The target is a bacterial protein of the Dabb family. The site in question is a mostly helical patch of its surface, together with nearby loops and a few strand residues.

Target sequence: MVYHIVMWNFLDSMTEEEKKSAGSRIKEELMAVKEQVKGAISIEVILSPLSSSNMEMALMSSFENEKALKQYQEHPAHLKAADYIRKVTCSRACMDYEI

Starting design, a 76-residue minibinder: GEEEEEEELSEETRARVEAFAERMFERYQRYPEENGWSDDDARETIYEVVREFAYEAPPEDDEDFERRARRYLSYA

Predicted complex (target, then binder):
């Protein structure tokens, strides 16, 4: 099983209302990609970090294998969602691992 | 200063973008039960995103383009 974890902050120029709207859109779009890709086991977007966090948004996902993760990332629905995420976020950190 | 005007891609860069986008489309796995994406929409989306990468990180050579493009596209 492959786990795919990504964390971001929203751009400093964004208002709290803009961050809330962007986060909701991102969650909806990424969860919709799950339904279009074989081998995606779970996709969760975290938008309510506890106060000890230094990141504002996280993607917590899992896939059957590395091939399934690659198919998720190359899917046109993901490309469109990722393009939007890139335009509203910064400070991306990613950890992919296999258990 | 910062340039605010968008530059046109060279013919060589355009050809690289088109070739890469077509290879991605050929690997795109359609799931028949998910009829929300036409082939035309998929191709257009792939091309537009790869074209944006080429503007942000103009390729210096062929060997580096594929690796950097894939890193760009796997943002999420």

All structures here are computed, and every verdict on binding is a prediction from the modelled interface, not a measurement. Replacements are always in the binder, and each trial is made on the running best, initially the starting design.

In trial 1, the W37Y/S74A variant is predicted to gain affinity for the target. The loop tyrosine lies against target P76 and A77, as the tryptophan did. In helix 3, A74 keeps the serine's contact with target Q73 and its backbone hydrogen bond to target R92, neither of which needs a hydroxyl. The unchanged contacts don't explain the gain, but both replacements carry forward.

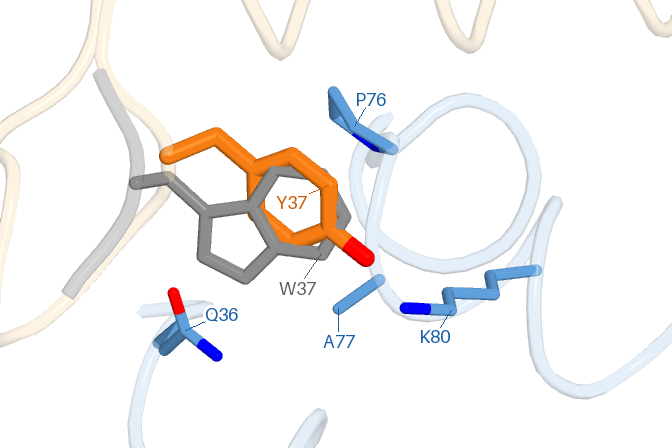
W37Y beside target Q36, P76, A77 and K80, with the old side chain in gray, the new one in orange and target residues in blue. Only one of the repeated predictions is pictured each time, with dashes for its possible hydrogen bonds; the text follows the consensus of the predictions, so the two can differ.

With E34Y/Y72H/L73M/A76E in trial 2, predicted binding suffers badly. The complex cannot be modelled reliably, so only the old contacts offer clues. Binder Y72 hydrogen-bonds to target R86, L73 touches target L79, and the terminal A76 nestles against target W8 and H78. A charged glutamate may fit that last spot poorly, though any of the four replacements could be responsible.

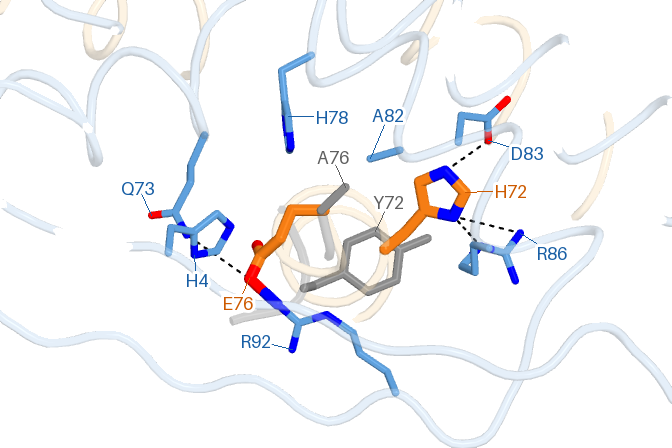
A76E and Y72H with target H4, H78, D83, R86 and R92.

Against the running best, T45M/Y72P in trial 3 sharply lowers predicted affinity. No trustworthy binding geometry emerges. T45, in helix 2, normally touches target P76. Proline at 72 removes the side chain that engages target R86 and, lacking a backbone NH, probably disturbs helix 3 too.

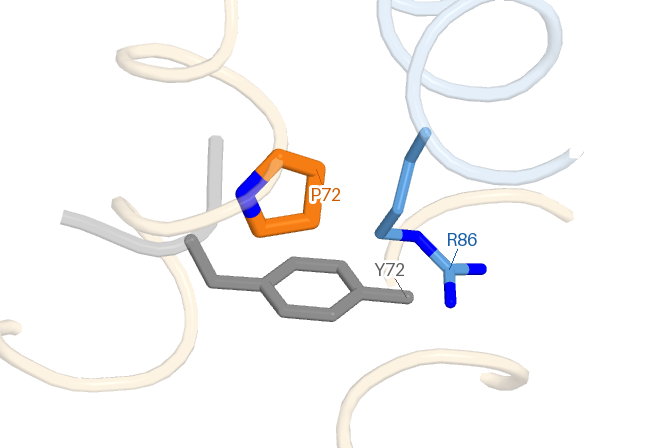
Y72P next to target R86.

Trial 4 tests I46V/E52P, which greatly hurts modelled binding. The binder's placement is again uncertain. Valine shortens a side chain that reaches target P76 and L79. Removing E52 might relieve repulsion from target D83, but I suspect a proline within helix 2 costs far more.

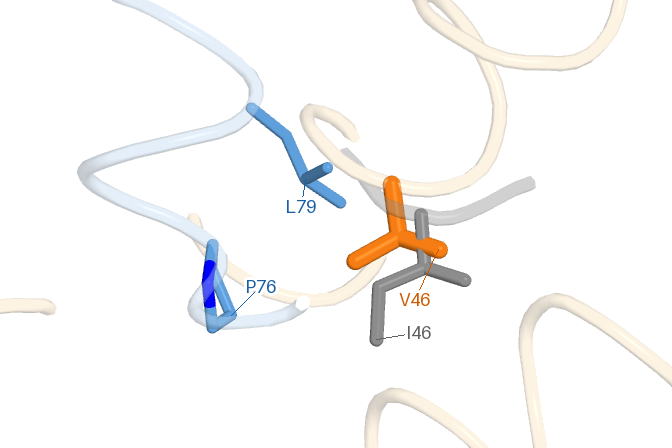
I46V with target P76 and L79.

The Y28R/Y37F/E52I/Y75W variant of trial 5 is expected to lose a great deal of affinity. There is no dependable model to inspect. Binder Y28 normally covers target H75 and P76, while Y75 sits among target W8, I85, R86 and R92 and hydrogen-bonds to T89. Tryptophan is bulkier and lacks the hydroxyl, making it one plausible culprit among several.

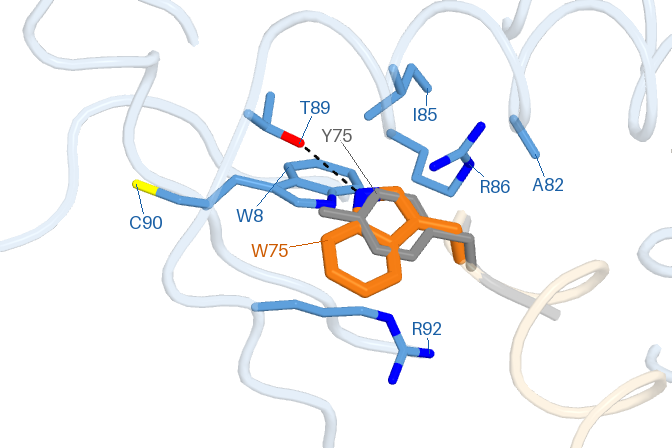
Y75W amid target W8, I85, R86, T89 and R92.

For R27N/Y37W/R68K/A74S in trial 6, computed binding weakens. Positions 37 and 74 revert to their starting residues, and 68 has no lasting target contact either way. In helix 1, N27 makes a hydrogen bond to target E74 in place of arginine's salt bridge. Binder Y72 also loses its hydrogen bonds to target R86, and new contacts, including W37 with target K80, apparently fail to compensate.

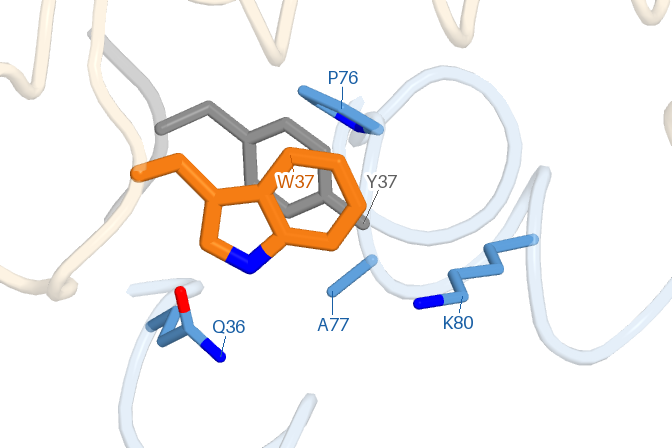
Y37W near target Q36, P76, A77 and K80.

Relative to the running best, L9E/Y37I/E52G/Y72L in trial 7 leaves predicted affinity about level. L72 gives up the hydrogen bonds to target R86 and settles against target L79, A82 and D83. I37 touches target H75 and P76, G52 removes a negative charge near target D83, and position 9 stays off the interface. Binder E56 gains a salt bridge to target R86 while R27 loses its own to target E74. Gains and losses may simply cancel, and the running best stays.

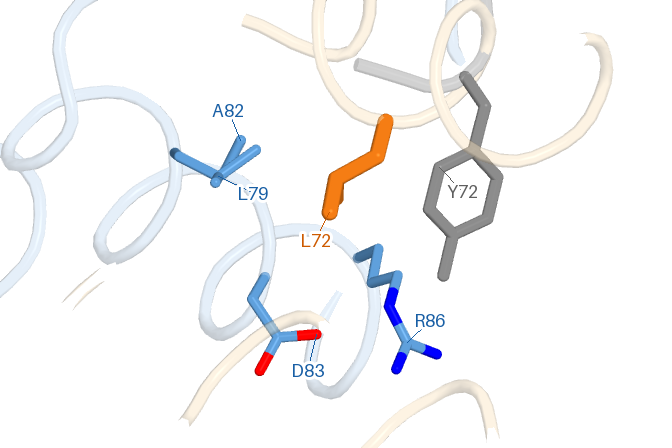
Y72L with target L79, A82, D83 and R86.

Trial 8 tries R27N alone, which hurts predicted binding. The short, neutral asparagine only grazes target E74, where arginine forms a salt bridge. That pairing seems worth more than the penalty of sitting near the positive target K70, and this replacement could account for some of the loss in trial 6.

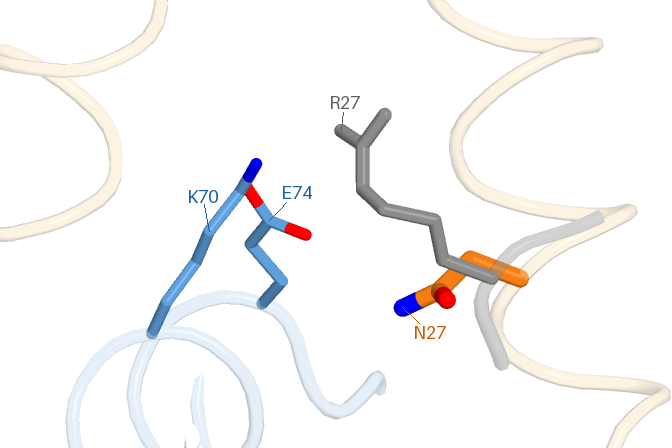
R27N with target K70 and E74.

In trial 9, the V49S variant is predicted to bind more tightly. Serine touches target L79 just as valine did, while binder T45 picks up target K80 and A42 loses its hold on target P76. Perhaps the smaller side chain lets helix 2 settle differently, but the contacts give no clear reason. V49S joins the running best.

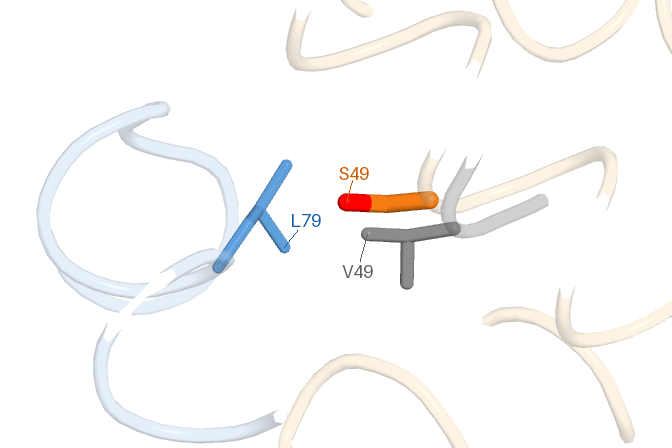
V49S beside target L79.

With M24H/S49G in trial 10, modelled binding deteriorates severely. The binder has no convincing position on the target. M24, in helix 1, ordinarily lays a flexible, nonpolar chain against target E74 and L79, which a polar ring may not match. Glycine at 49 also leaves no side chain for target L79 and tends to loosen a helix.

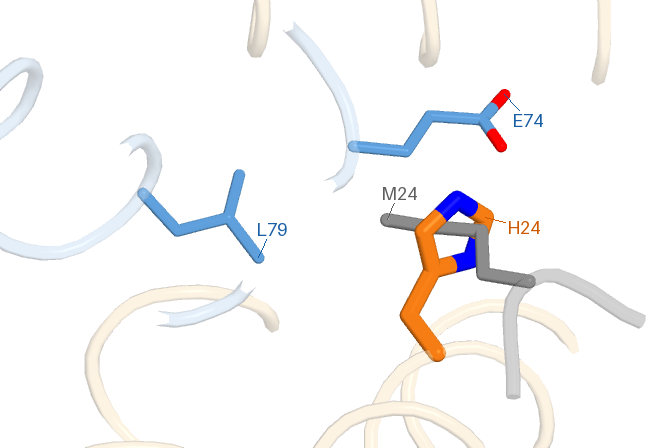
M24H with target E74 and L79.

Compared with the running best, P32A/Y37F/A42L/L73V in trial 11 cuts predicted affinity steeply. The model of the complex is too uncertain to read. Binder P32 and A42 make only glancing contacts beforehand, so leucine at 42 might crowd target P76. Valine at 73 has less reach toward target L79 and suits a helix less well than leucine, but the blame cannot be assigned.

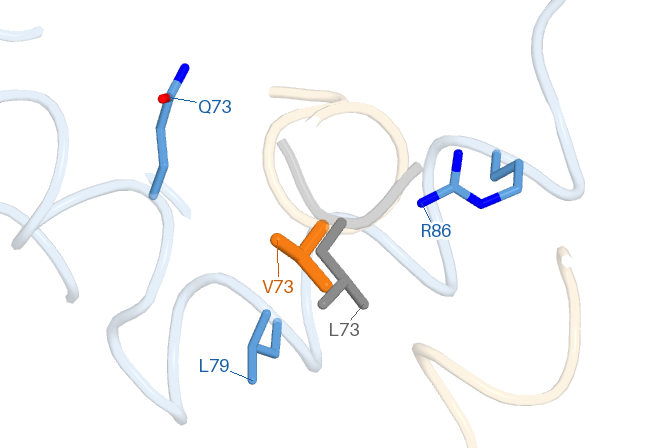
L73V with target Q73, L79 and R86.

Trial 12 brings Y72Q/L73H, which does heavy damage to computed binding. Q72 still touches and hydrogen-bonds to target R86, although the backbone hydrogen bond goes. H73 stays on target L79 and adds a backbone hydrogen bond to target H78, while binder I46 loses target L79. New salt bridges from binder E52 and E56 don't rescue it, suggesting that polar contacts substitute poorly for nonpolar packing here.

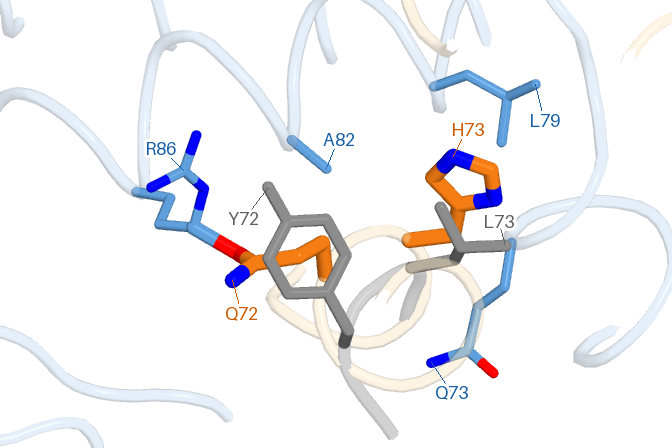
L73H and Y72Q with target Q73, L79, A82 and R86.

The Y37W/T45V/S49K/A76V variant in trial 13 is expected to bind far more weakly. W37 adds a hydrogen bond to target Q36, V45 keeps threonine's partners, and K49 forms a salt bridge with target D83. V76 reaches further, to target L30, A82 and I85, but loses the backbone hydrogen bonds to target Y72 and H78. Binder I46 also comes off target L79. One possibility is that the added bulk pushes the terminus out of its hydrogen-bonding position.

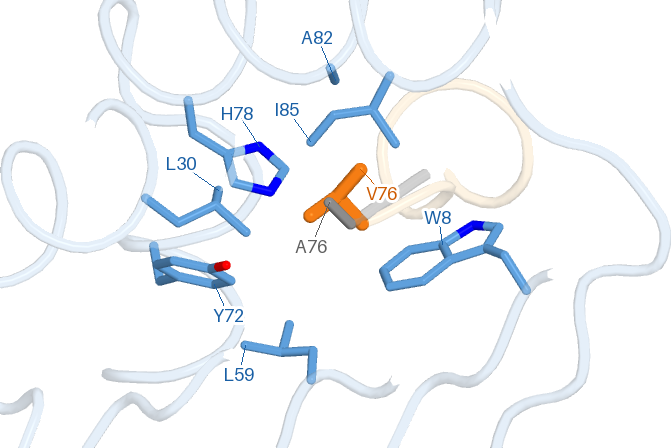
A76V among target W8, L30, Y72, H78, A82 and I85.

For Y31K/Y72E in trial 14, predicted binding falls off drastically. No reliable arrangement is found. In the running best, the binder's loop residue Y31 lies along target Q36, V37 and K38, so lysine could meet a like charge. Glutamate at 72 might seem a natural partner for target R86, but it sacrifices the ring and could be repelled by target D83.

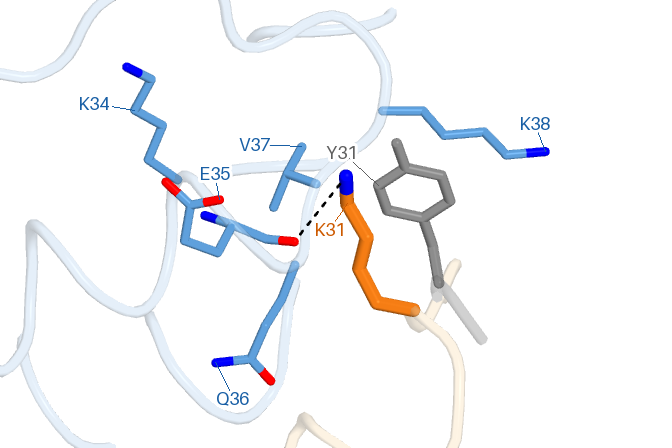
Y31K alongside target K34, E35, Q36, V37 and K38.

Taking the running best as baseline, Y72R in trial 15 greatly lowers modelled affinity. Arginine forms a salt bridge with target D83, but it puts a positive charge beside target R86 and loses tyrosine's hydrogen bonds there. Binder M24 and A74 also lose contact with target E74 and Q73, respectively. Since this is a lone replacement and leucine was tolerated in trial 7, I infer that position 72 prefers a large, mostly nonpolar side chain.

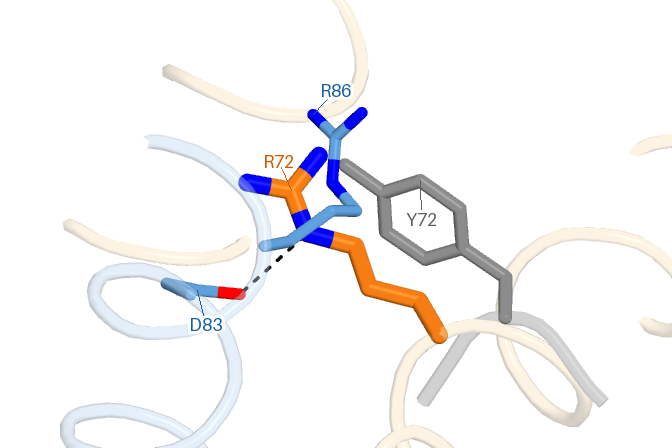
Y72R with target D83 and R86.

Trial 16 examines Y37I/Y75I, which impairs predicted binding. I37 keeps target P76 and A77 but lets go of K80. I75 touches target A82 and I85 and retains the backbone hydrogen bond to R92, yet loses the contact with W8 and the hydrogen bond to T89. Y37I also appeared in the level result of trial 7, so position 75 is the likelier cause.

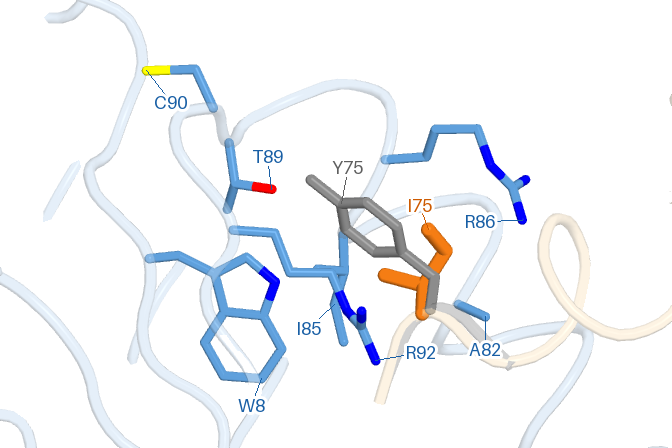
Y75I with target W8, A82, I85, T89 and R92.

In trial 17, the E26R/E33S/T45I/Y55R variant is predicted to gain affinity. In the loop, S33 makes a new hydrogen bond to target H75. I45 keeps target P76 and K80, offering a more hydrophobic surface to the proline ring and the lysine's carbon chain. R26 and R55 have no persistent target contact, although they make the binder less negative. No replacement can be credited individually, and all four carry forward.

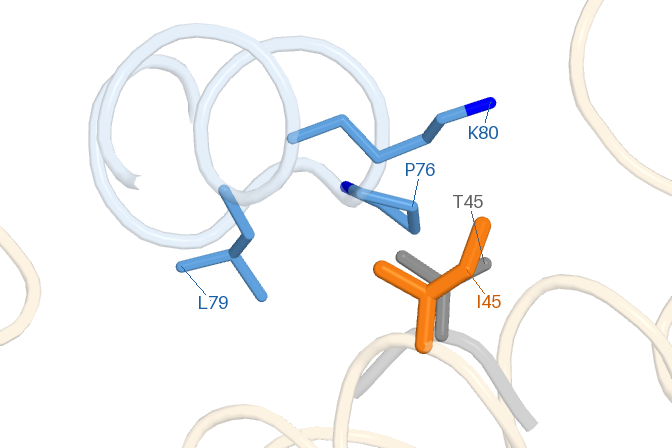
T45I with target P76, L79 and K80.

With Y37H/Y75I in trial 18, computed binding suffers greatly. H37 keeps target P76 and A77 but loses H75. I75 touches target A82, I85, R86 and R92, yet once more misses W8 and T89. The repeat suggests that isoleucine cannot replace tyrosine's ring and hydroxyl, though the histidine may add to the loss.

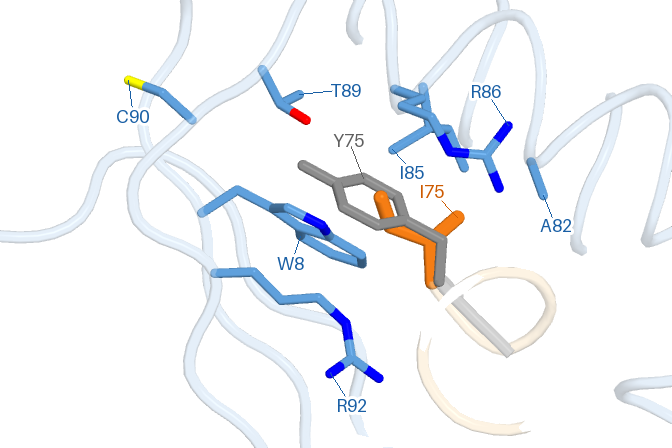
Y75I amid target W8, I85, R86, T89 and R92.

The overall best is the design from trial 17, carrying E26R/E33S/W37Y/T45I/V49S/Y55R/S74A. Its interface is modelled with confidence, and it is predicted to bind far better than the start.

Final sequence: GEEEEEEELSEETRARVEAFAERMFRRYQRYPSENGYSDDDAREIIYESVREFAREAPPEDDEDFERRARRYLAYA

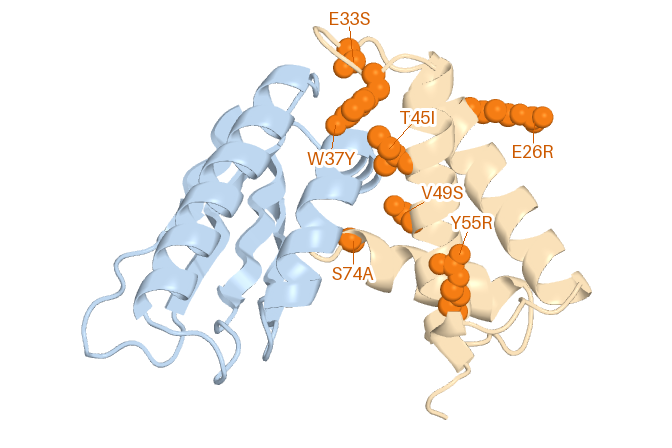
The whole final complex, with the target in pale blue, the binder in pale orange and the side chains that differ from the start as orange spheres.

For this target, the predictions favor largely nonpolar coverage of its P76 and L79, supplied by binder M24, Y28, Y37, I45, I46 and L73, with a small serine at 49. Around that patch they favor arginine at 27 to pair with target E74, and possibly serine at 33 to hydrogen-bond with target H75. At the binder's C-terminal end, they favor a large, uncharged, mostly nonpolar residue at 72, with tyrosine engaging target R86, and a tyrosine at 75 that reaches target W8 and T89. Alanines at 74 and 76 accompany backbone hydrogen bonds to target R92, H4, Y72 and H78.

The single replacements argue most clearly against asparagine at 27 and arginine at 72. More tentatively, because the evidence comes from combinations, the predictions disfavor prolines within the helices, other strongly polar residues at 72, bulk at 76, and replacing M24, L73 or Y75. They give little reason to trade any of that packing for an extra salt bridge.